Nanobody recognition of ribosomal protein mL53

The target is large ribosomal subunit protein mL53 from Clupeocephala.

Target sequence: MAASRGAVVLKTVKKIIVQFCPFESNVRSTREFLIVVGSEKARATNMNCEVITEVKHDRSEPTIDITFLDGERLLMKGSKLTTQELLSALQTRCSAKDPQAKAGDKK

Starting nanobody, numbered sequentially along the chain: QLQLVESGGGLVQAGGSLRLSCTASGSTSFMGWFRQGPGKEREFVASIDIYTGKTYYVDSVKGRFTISRDNAKNTLYLQMNSLKSEDTAVYYCAAIAADSLLNDAHWGKGTRVTVSS

Backbone model:
Amino acid sequence: MAASRGAVVLKTVKKIIVQFCPFESNVRSTREFLIVVGSEKARATNMNCEVITEVKHDRSEPTIDITFLDGERLLMKGSKLTTQELLSALQTRCSAKDPQAKAGDKK
Amino acid sequence: QLQLVESGGGLVQAGGSLRLSCTASGSTSFMGWFRQGPGKEREFVASIDIYTGKTYYVDSVKGRFTISRDNAKNTLYLQMNSLKSEDTAVYYCAAIAADSLLNDAHWGKGTRVTVSS
Repeated sequence: MAASRGAVVLKTVKKIIVQFCPFESNVRSTREFLIVVGSEKARATNMNCEVITEVKHDRSEPTIDITFLDGERLLMKGSKLTTQELLSALQTRCSAKDPQAKAGDKK
Repeated sequence: QLQLVESGGGLVQAGGSLRLSCTASGSTSFMGWFRQGPGKEREFVASIDIYTGKTYYVDSVKGRFTISRDNAKNTLYLQMNSLKSEDTAVYYCAAIAADSLLNDAHWGKGTRVTVSS
């Protein structure tokens, strides 16, 4: 397993919508987040989870909109958050919703 | 250090065509064209996702402009047909480097397009 890049588990996630303007200076963490959650490894943890990318060119701020299987919704505005902060917010909620994910494995 | 070199700008009659080229010095993940007219903000024109081939256009150029890429030459093209006076601008090539962890946009110096009536 490539050890870097966050082995994100999406078992409790229904859909992730990532919206950003790729040529703006405030999108780096959002692009990196998208790469991690859209990776083959992340998708293998839940093949029913949709990961949708909406590329914009209107200079709007990047957003990450996550719907969990239990109906909870997490909206993050990525312009001021690091990749780790974005991934941690997702992973904390995933762990809280999946007792097996809380089985003590940590970085 | 991704470097971008544009060419192909010039003076053209309304209704005419031009093809802009942009050669990148390294691998890219996204490339595009922006333009800045006199007294205006720089605006998006067209882009292409290098991995998927998906293209994007501002509405005012759809049907008239075509973005494309030659992977072997690492060169981005913008075919501009049915040019109008409002297309007059400096056109800038933009790219996201494939190997950059920061993924900041890189910009060319621009090439001037003037459409005469």

All structures and changes in binding described here are computed predictions, and none has been measured.

Trial 1. A105M underperforms the starting design in silico. Binder A105 rests against target F23, and with methionine there the nanobody has no reliably predicted pose. The longer side chain may lack room beside the ring. The starting design remains the parent, on which mutations are made until a variant outperforms it.

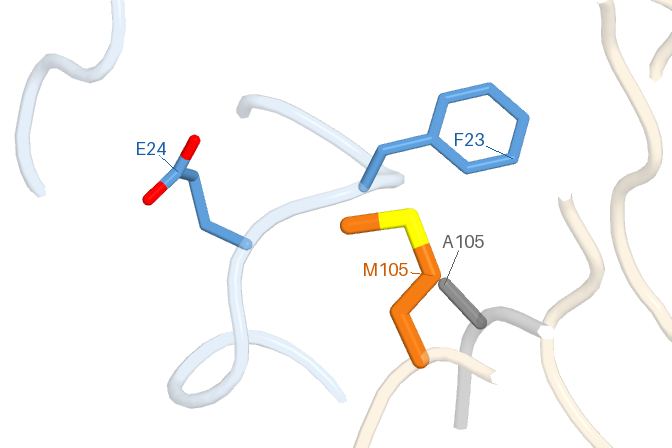
A105M beside target F23 and E24, with the old side chain gray, the new one orange and target residues blue. Only one of the repeated predictions is pictured each time, with dashes for its possible hydrogen bonds; only those that persist from model to model count as bonds in the text.

Trial 2. G32I+S47Y+L101Q underperforms the parent by a wide margin in silico. In the parent, S47 hydrogen-bonds to target H57, G32 grazes target F23, and L101 brushes target R28 and E32. The variant cannot be placed with confidence. Added bulk at 32 or 47 is a plausible cause.

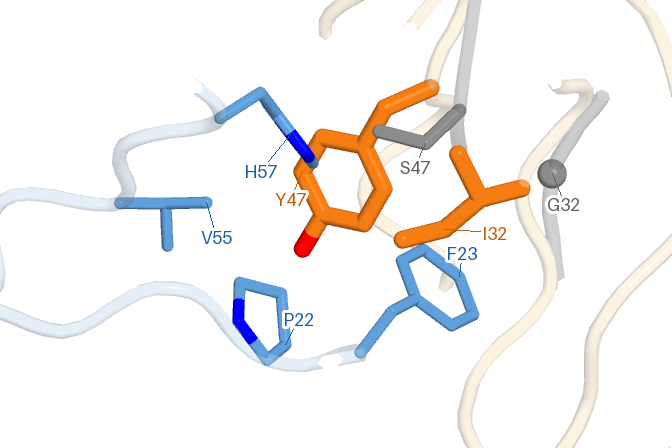
S47Y and G32I overlaid on the parent's pose, with target P22, F23, V55 and H57.

Trial 3. F30Y+S100P+L101A outperforms the parent in silico. Y30 keeps the phenylalanine's packing against target P22, F23 and V55. P100 gains glancing contact with target R28 and E32, while A101 skims only R28. Proline may steady the binder loop, but the contacts single out no mutation. All three are carried forward.

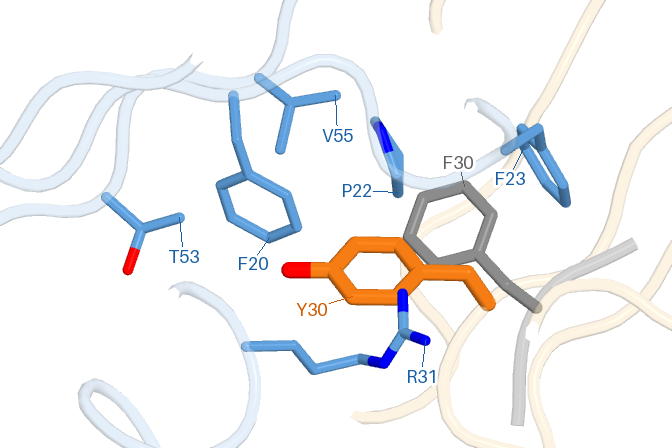
F30Y among target F20, P22, F23, R31, T53 and V55.

Trial 4. G32I, now alone, greatly underperforms in silico. The glycine lies at the edge of target F23, and its replacement leaves no dependable pose. A branched side chain probably crowds that ring or distorts the binder around it, which could suffice to explain trial 2.

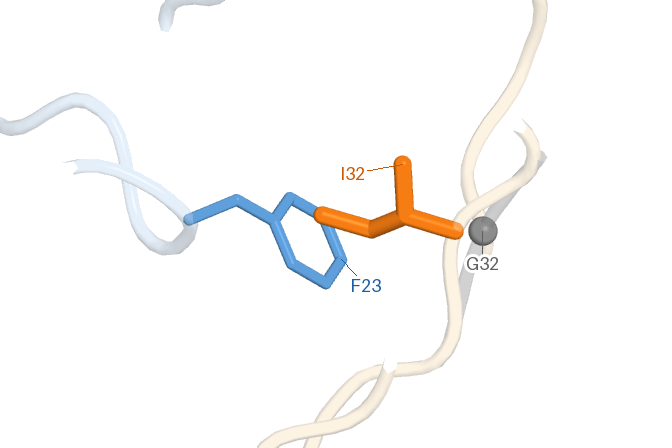
G32I overlaid on the parent's pose, next to target F23.

Trial 5. With Y30R, the nanobody outperforms its parent in silico. Arginine lies against target P22, F23 and V55 just as tyrosine does, presumably using the hydrocarbon portion of its long side chain. An aromatic ring thus appears dispensable, although the unchanged contacts do not explain the gain. R30 is kept.

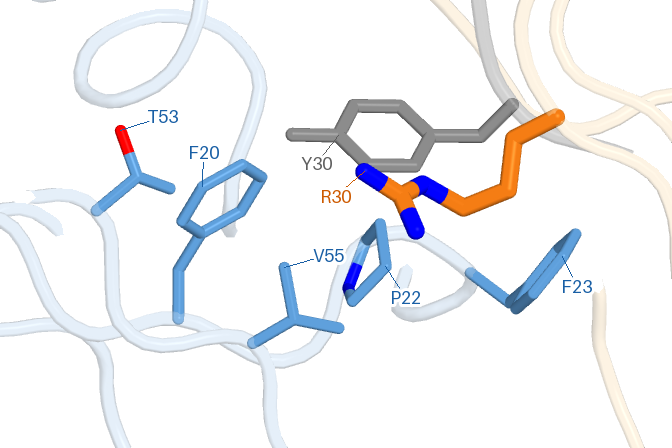
Y30R with target F20, P22, F23, T53 and V55.

Trial 6. In silico, M31V+A95L+D104K underperforms badly. Binder M31 and A95 have marginal contact with target F23, as D104 does with target R28 and R31. No credible pose emerges for the variant. Lysine may be repelled by those arginines, though the other mutations could also disturb the surface that receives F23.

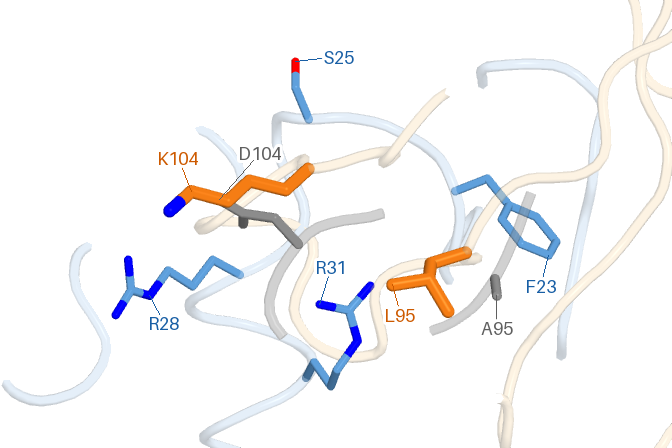
D104K and A95L superposed on the parent's pose, with target F23, S25, R28 and R31.

Trial 7. S47T+Y56P+A95V strongly underperforms the parent in silico. The parent's S47 contacts target F23 and hydrogen-bonds to target H57, its Y56 covers target V55 and H57, and its A95 grazes F23. The variant's placement is uncertain. Proline removes an aromatic surface and may disrupt the binder's strand, but its effect is not isolated.

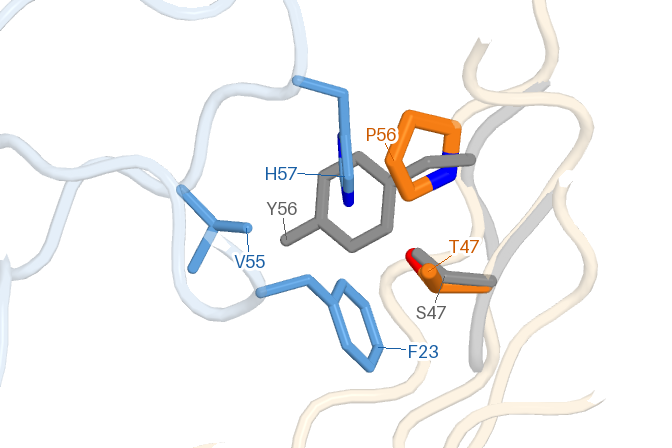
S47T and Y56P superposed on the parent's pose, with target F23, V55 and H57.

Trial 8. The combination M31F+A94Y+N103D underperforms heavily in silico. Before mutation, A94 sits against target F23, with M31 at the ring's fringe. Binder N103 lies along target R28 and R31, making a hydrogen bond to the first and a backbone hydrogen bond to the second. Although aspartate might suit these arginines, no reliable pose is found, perhaps because the new rings crowd F23.

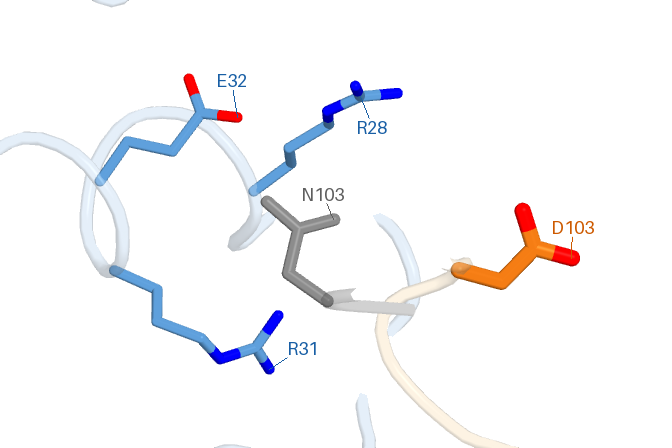
N103D laid onto the parent's pose, near target R28, R31 and E32.

Trial 9. R30V+A98S+N103G underperforms by a large margin in silico. V30 retains target F23 but no longer reaches P22 or V55. G103 gives up the asparagine's hydrogen bonds and only skims target R28 and R31, while binder position 98 has no persistent contact either way. Shorter side chains seem to cost contact at both patches.

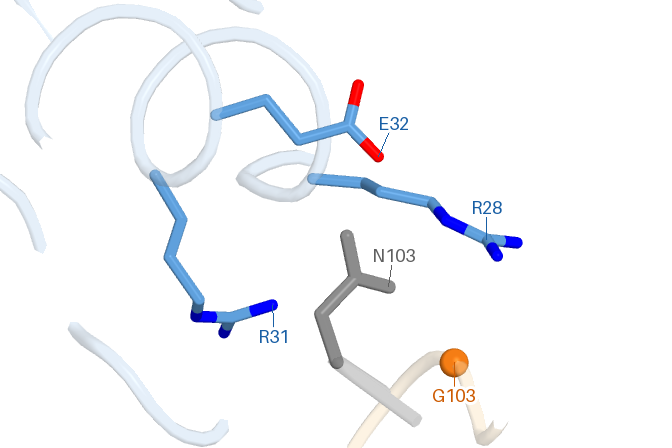
N103G opposite target R28, R31 and E32.

Trial 10. Carrying S47L+I96F+N103Q, the nanobody sharply underperforms in silico. The parent uses S47 to hydrogen-bond to target H57, I96 to contact target F23 and R31, and N103 to engage target R28 and R31. Every replacement is larger, and leucine lacks the serine hydroxyl. Crowding is plausible, but there is no trustworthy pose in which to locate it.

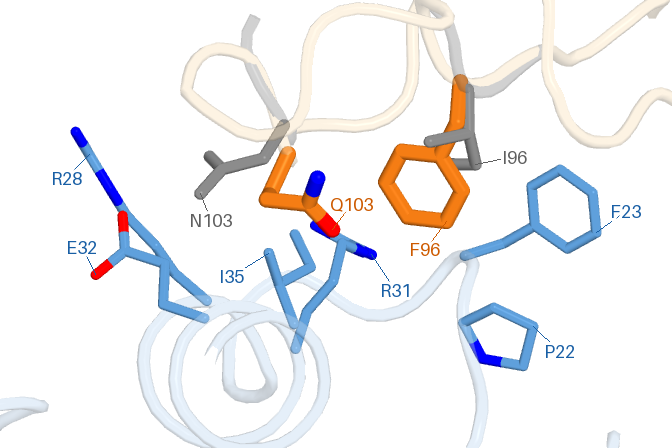
N103Q and I96F laid onto the parent's pose, with target P22, F23, R28, R31, E32 and I35.

Trial 11. R30I+M31F+N103W underperforms the parent in silico. I30 holds target P22 and F23 but loses V55, and binder F31 remains peripheral. W103 exchanges the asparagine's hydrogen bonds for packing along R31, E32 and I35 of the target helix. Elsewhere, binder I96 gains target P22 and binder S47 loses target F23. The new packing apparently fails to repay the losses.

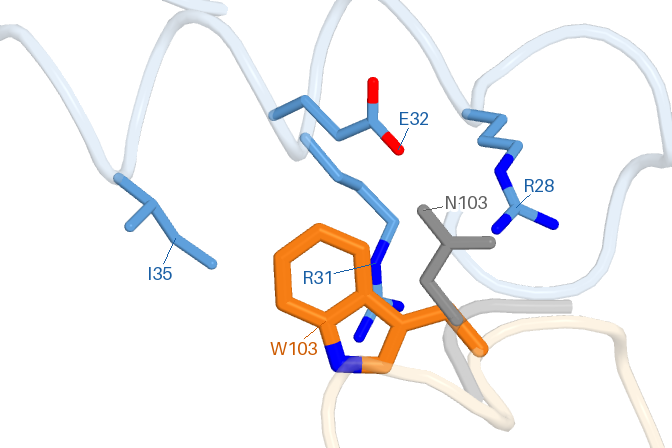
N103W with target R28, R31, E32 and I35.

Trial 12. In silico, R30Y+I96V+N103S outperforms the parent. Y30 adds target F20 to its contacts with P22, F23 and V55. V96 packs against target P22 and F23, where isoleucine meets F23 and R31, and S103 retains only packing on target R28. Target R31 now forms a hydrogen bond with binder S29 and a backbone hydrogen bond with binder A97. Binder P100 settles against target E32, while binder E41 loses a salt bridge to target R59. Since arginine beats tyrosine in trial 5, the preference at 30 may depend on its surroundings, or the other mutations may supply the gain. This variant becomes the parent.

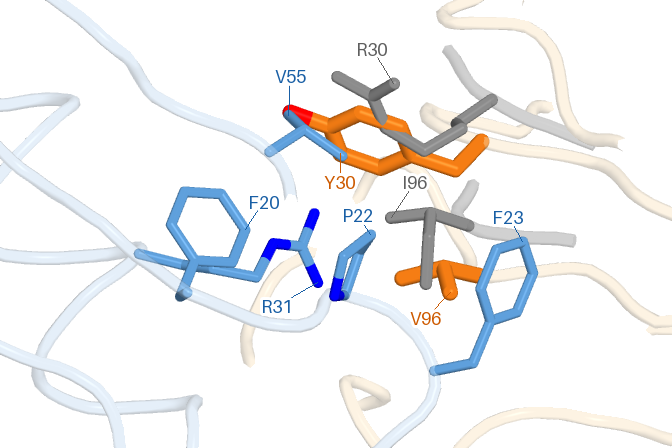
R30Y and I96V among target F20, P22, F23, R31 and V55.

Trial 13. I50V+L102D+D104P outperforms its parent in silico. P104 rests on target S25, which the aspartate only brushes, while binder S103 loses its packing on target R28. Binder positions 50 and 102 have no lasting target contact before or after. Proline may help shape the loop, and D102 may preserve its negative charge, but neither effect is isolated. All three mutations are retained.

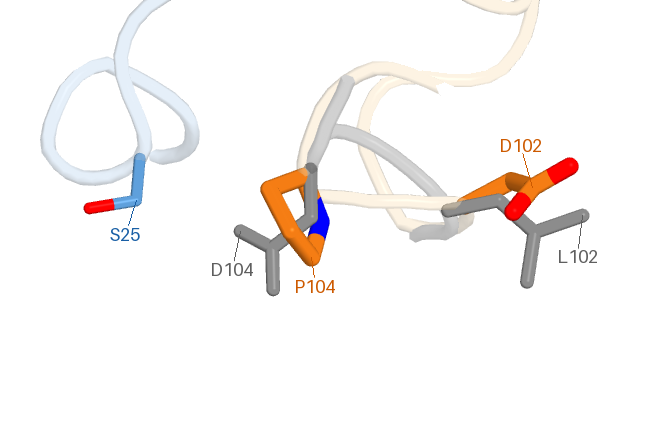
D104P and L102D, shown with target S25.

Trial 14. The variant Y30V+A98S+A101L greatly underperforms in silico. V30 keeps target P22 and F23 but gives up F20 and V55. Binder S29 also loses its hydrogen bond to target R31, and binder S47 its packing on target H57. Positions 98 and 101 stay at the margin of the target helix. As in trial 9, valine seems too short to span the hydrophobic patch.

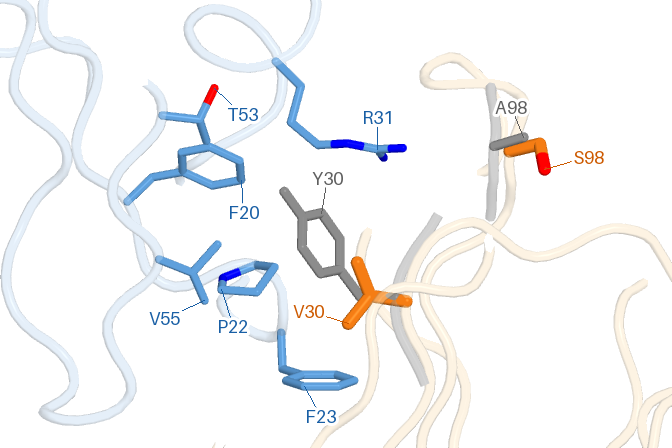
Y30V and A98S with target F20, P22, F23, R31, T53 and V55.

Trial 15. Y30W+A97S+A101L underperforms severely in silico. Despite its size, W30 misses target F20 while keeping P22, F23 and V55. S97 loses the backbone hydrogen bond to target R31, and L101 merely grazes target R28. Binder V96 and P100 also part from R31, and V96 from P22, suggesting that the loop carrying them sits less snugly.

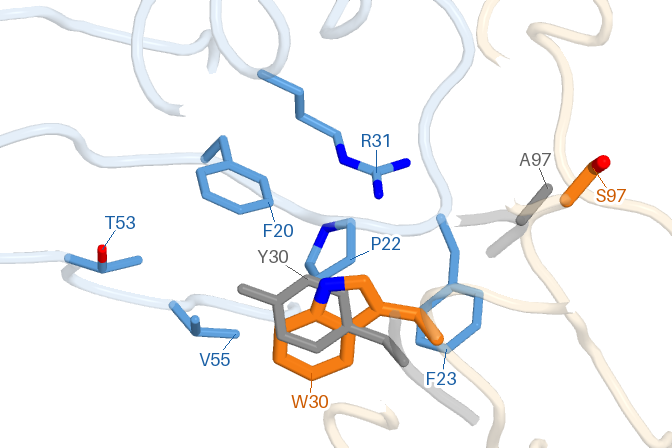
Y30W and A97S with target F20, P22, F23, R31, T53 and V55.

Trial 16. With M31W+S47L+D99E, the design underperforms by a wide margin in silico. L47 contacts target F23 and V55 but abandons H57, where serine supplies both packing and a hydrogen bond. Binder W31 stays marginal, and E99 loses a faint contact with target R31. That arginine loses binder V96, A97 and P100 as partners. Its new backbone hydrogen bond with A101, and packing of D102 on target R28, apparently do not compensate.

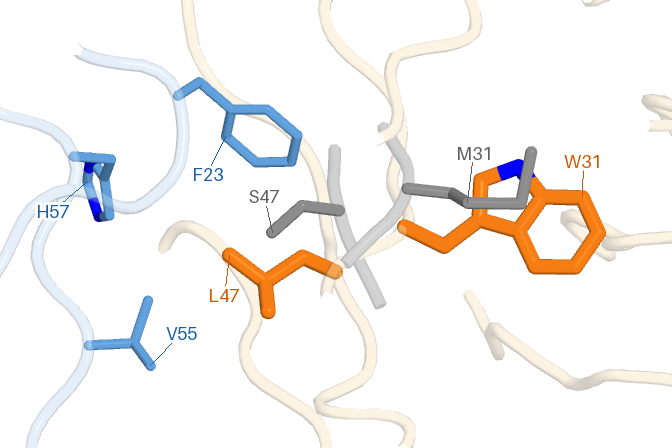
S47L and M31W beside target F23, V55 and H57.

Trial 17. In silico, Y30Q+G32D+A95L strongly underperforms the parent. Y30 spans target F20, P22, F23 and V55, whereas binder G32 and A95 only skirt F23. The variant has no convincing pose. Putting a charged side chain in place of glycine beside that ring is a likely liability, consistent with trial 4, though the other mutations may contribute.

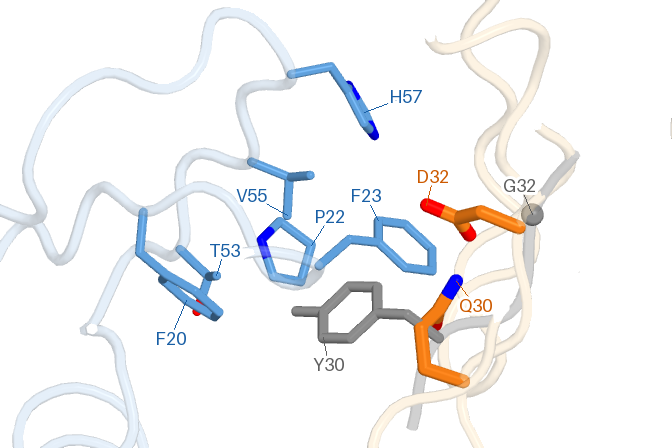
Y30Q and G32D overlaid on the parent's pose, with target F20, P22, F23, T53, V55 and H57.

Trial 18. S29F+Y56F+S103A underperforms in silico. F56 preserves the tyrosine's packing on target V55 and H57, and A103 loses a light touch on target R28. F29 trades a hydrogen bond to target R31 for packing on F20 and R31. Binder A98 gains a backbone hydrogen bond to R31, but V96 leaves that residue and Y30 loses target F20 and F23. The new ring at 29 may compete with its neighbor.

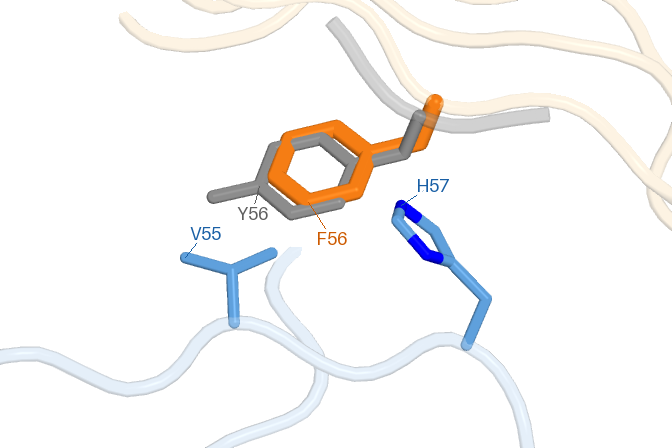
Y56F against target V55 and H57.

Trial 19. S29F+S47D+D99E underperforms the parent heavily in silico. The pose shifts, with F29 packing on target R31 and making a backbone hydrogen bond to it. D47 keeps target F23 and the hydrogen bond to target H57 but loses packing on the histidine, and E99 has no stable contact. Target R31 gains binder Y30 and a salt bridge with binder D49, yet loses V96 and A97, and V96 also leaves target P22. The new interactions seem a poor exchange for the parent's fit.

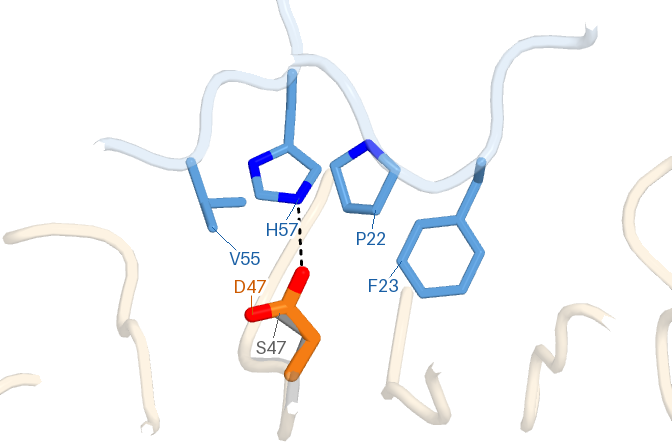
S47D with target P22, F23, V55 and H57, the parent laid onto the variant's pose.

The best design overall comes from trial 13 and far outperforms the starting nanobody in silico, with a confidently predicted interface. It carries F30Y+I50V+I96V+S100P+L101A+L102D+N103S+D104P.

Final sequence: QLQLVESGGGLVQAGGSLRLSCTASGSTSYMGWFRQGPGKEREFVASIDVYTGKTYYVDSVKGRFTISRDNAKNTLYLQMNSLKSEDTAVYYCAAVAADPADSPAHWGKGTRVTVSS

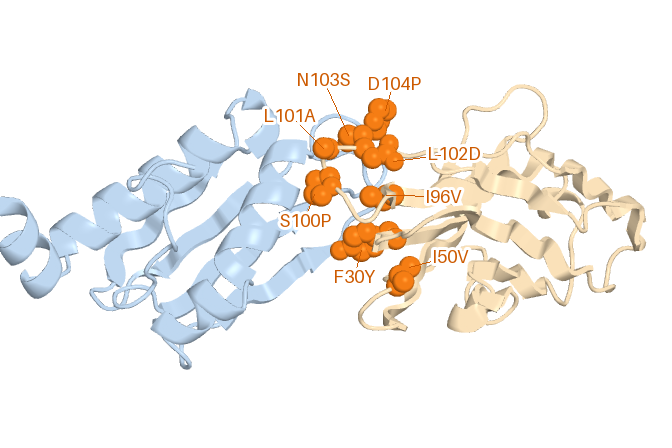
The final complex, with the target pale blue, the binder pale orange and side chains that differ from the start as orange spheres.

The predictions favor a binder that encloses target F23 without crowding it. Binder Y30, F34, S47, A94, V96 and A105 surround this ring, combining aromatic surfaces with compact side chains. Position 30 appears to need enough reach to cover target P22 and V55 as well. Tyrosine and arginine both serve, and tyrosine also reaches target F20 in the final design. At target H57, the favored arrangement is a small hydrogen-bonding serine at 47, accompanied by aromatic F44 and Y56.

Along the target helix, the predictions favor hydrogen bonds to R31 from binder S29 and, through the backbone, A97. Binder P100 lies across target R31, E32 and I35, while P104 meets S25 in the adjoining target loop.

The clearest things to avoid are isoleucine at binder position 32 and methionine at 105, each unfavorable alone. Valine, isoleucine or tryptophan at 30, phenylalanine at 29, larger residues at 94 or 95, and replacements of S47 are also disfavored in the predictions, though that evidence comes only from combined mutations.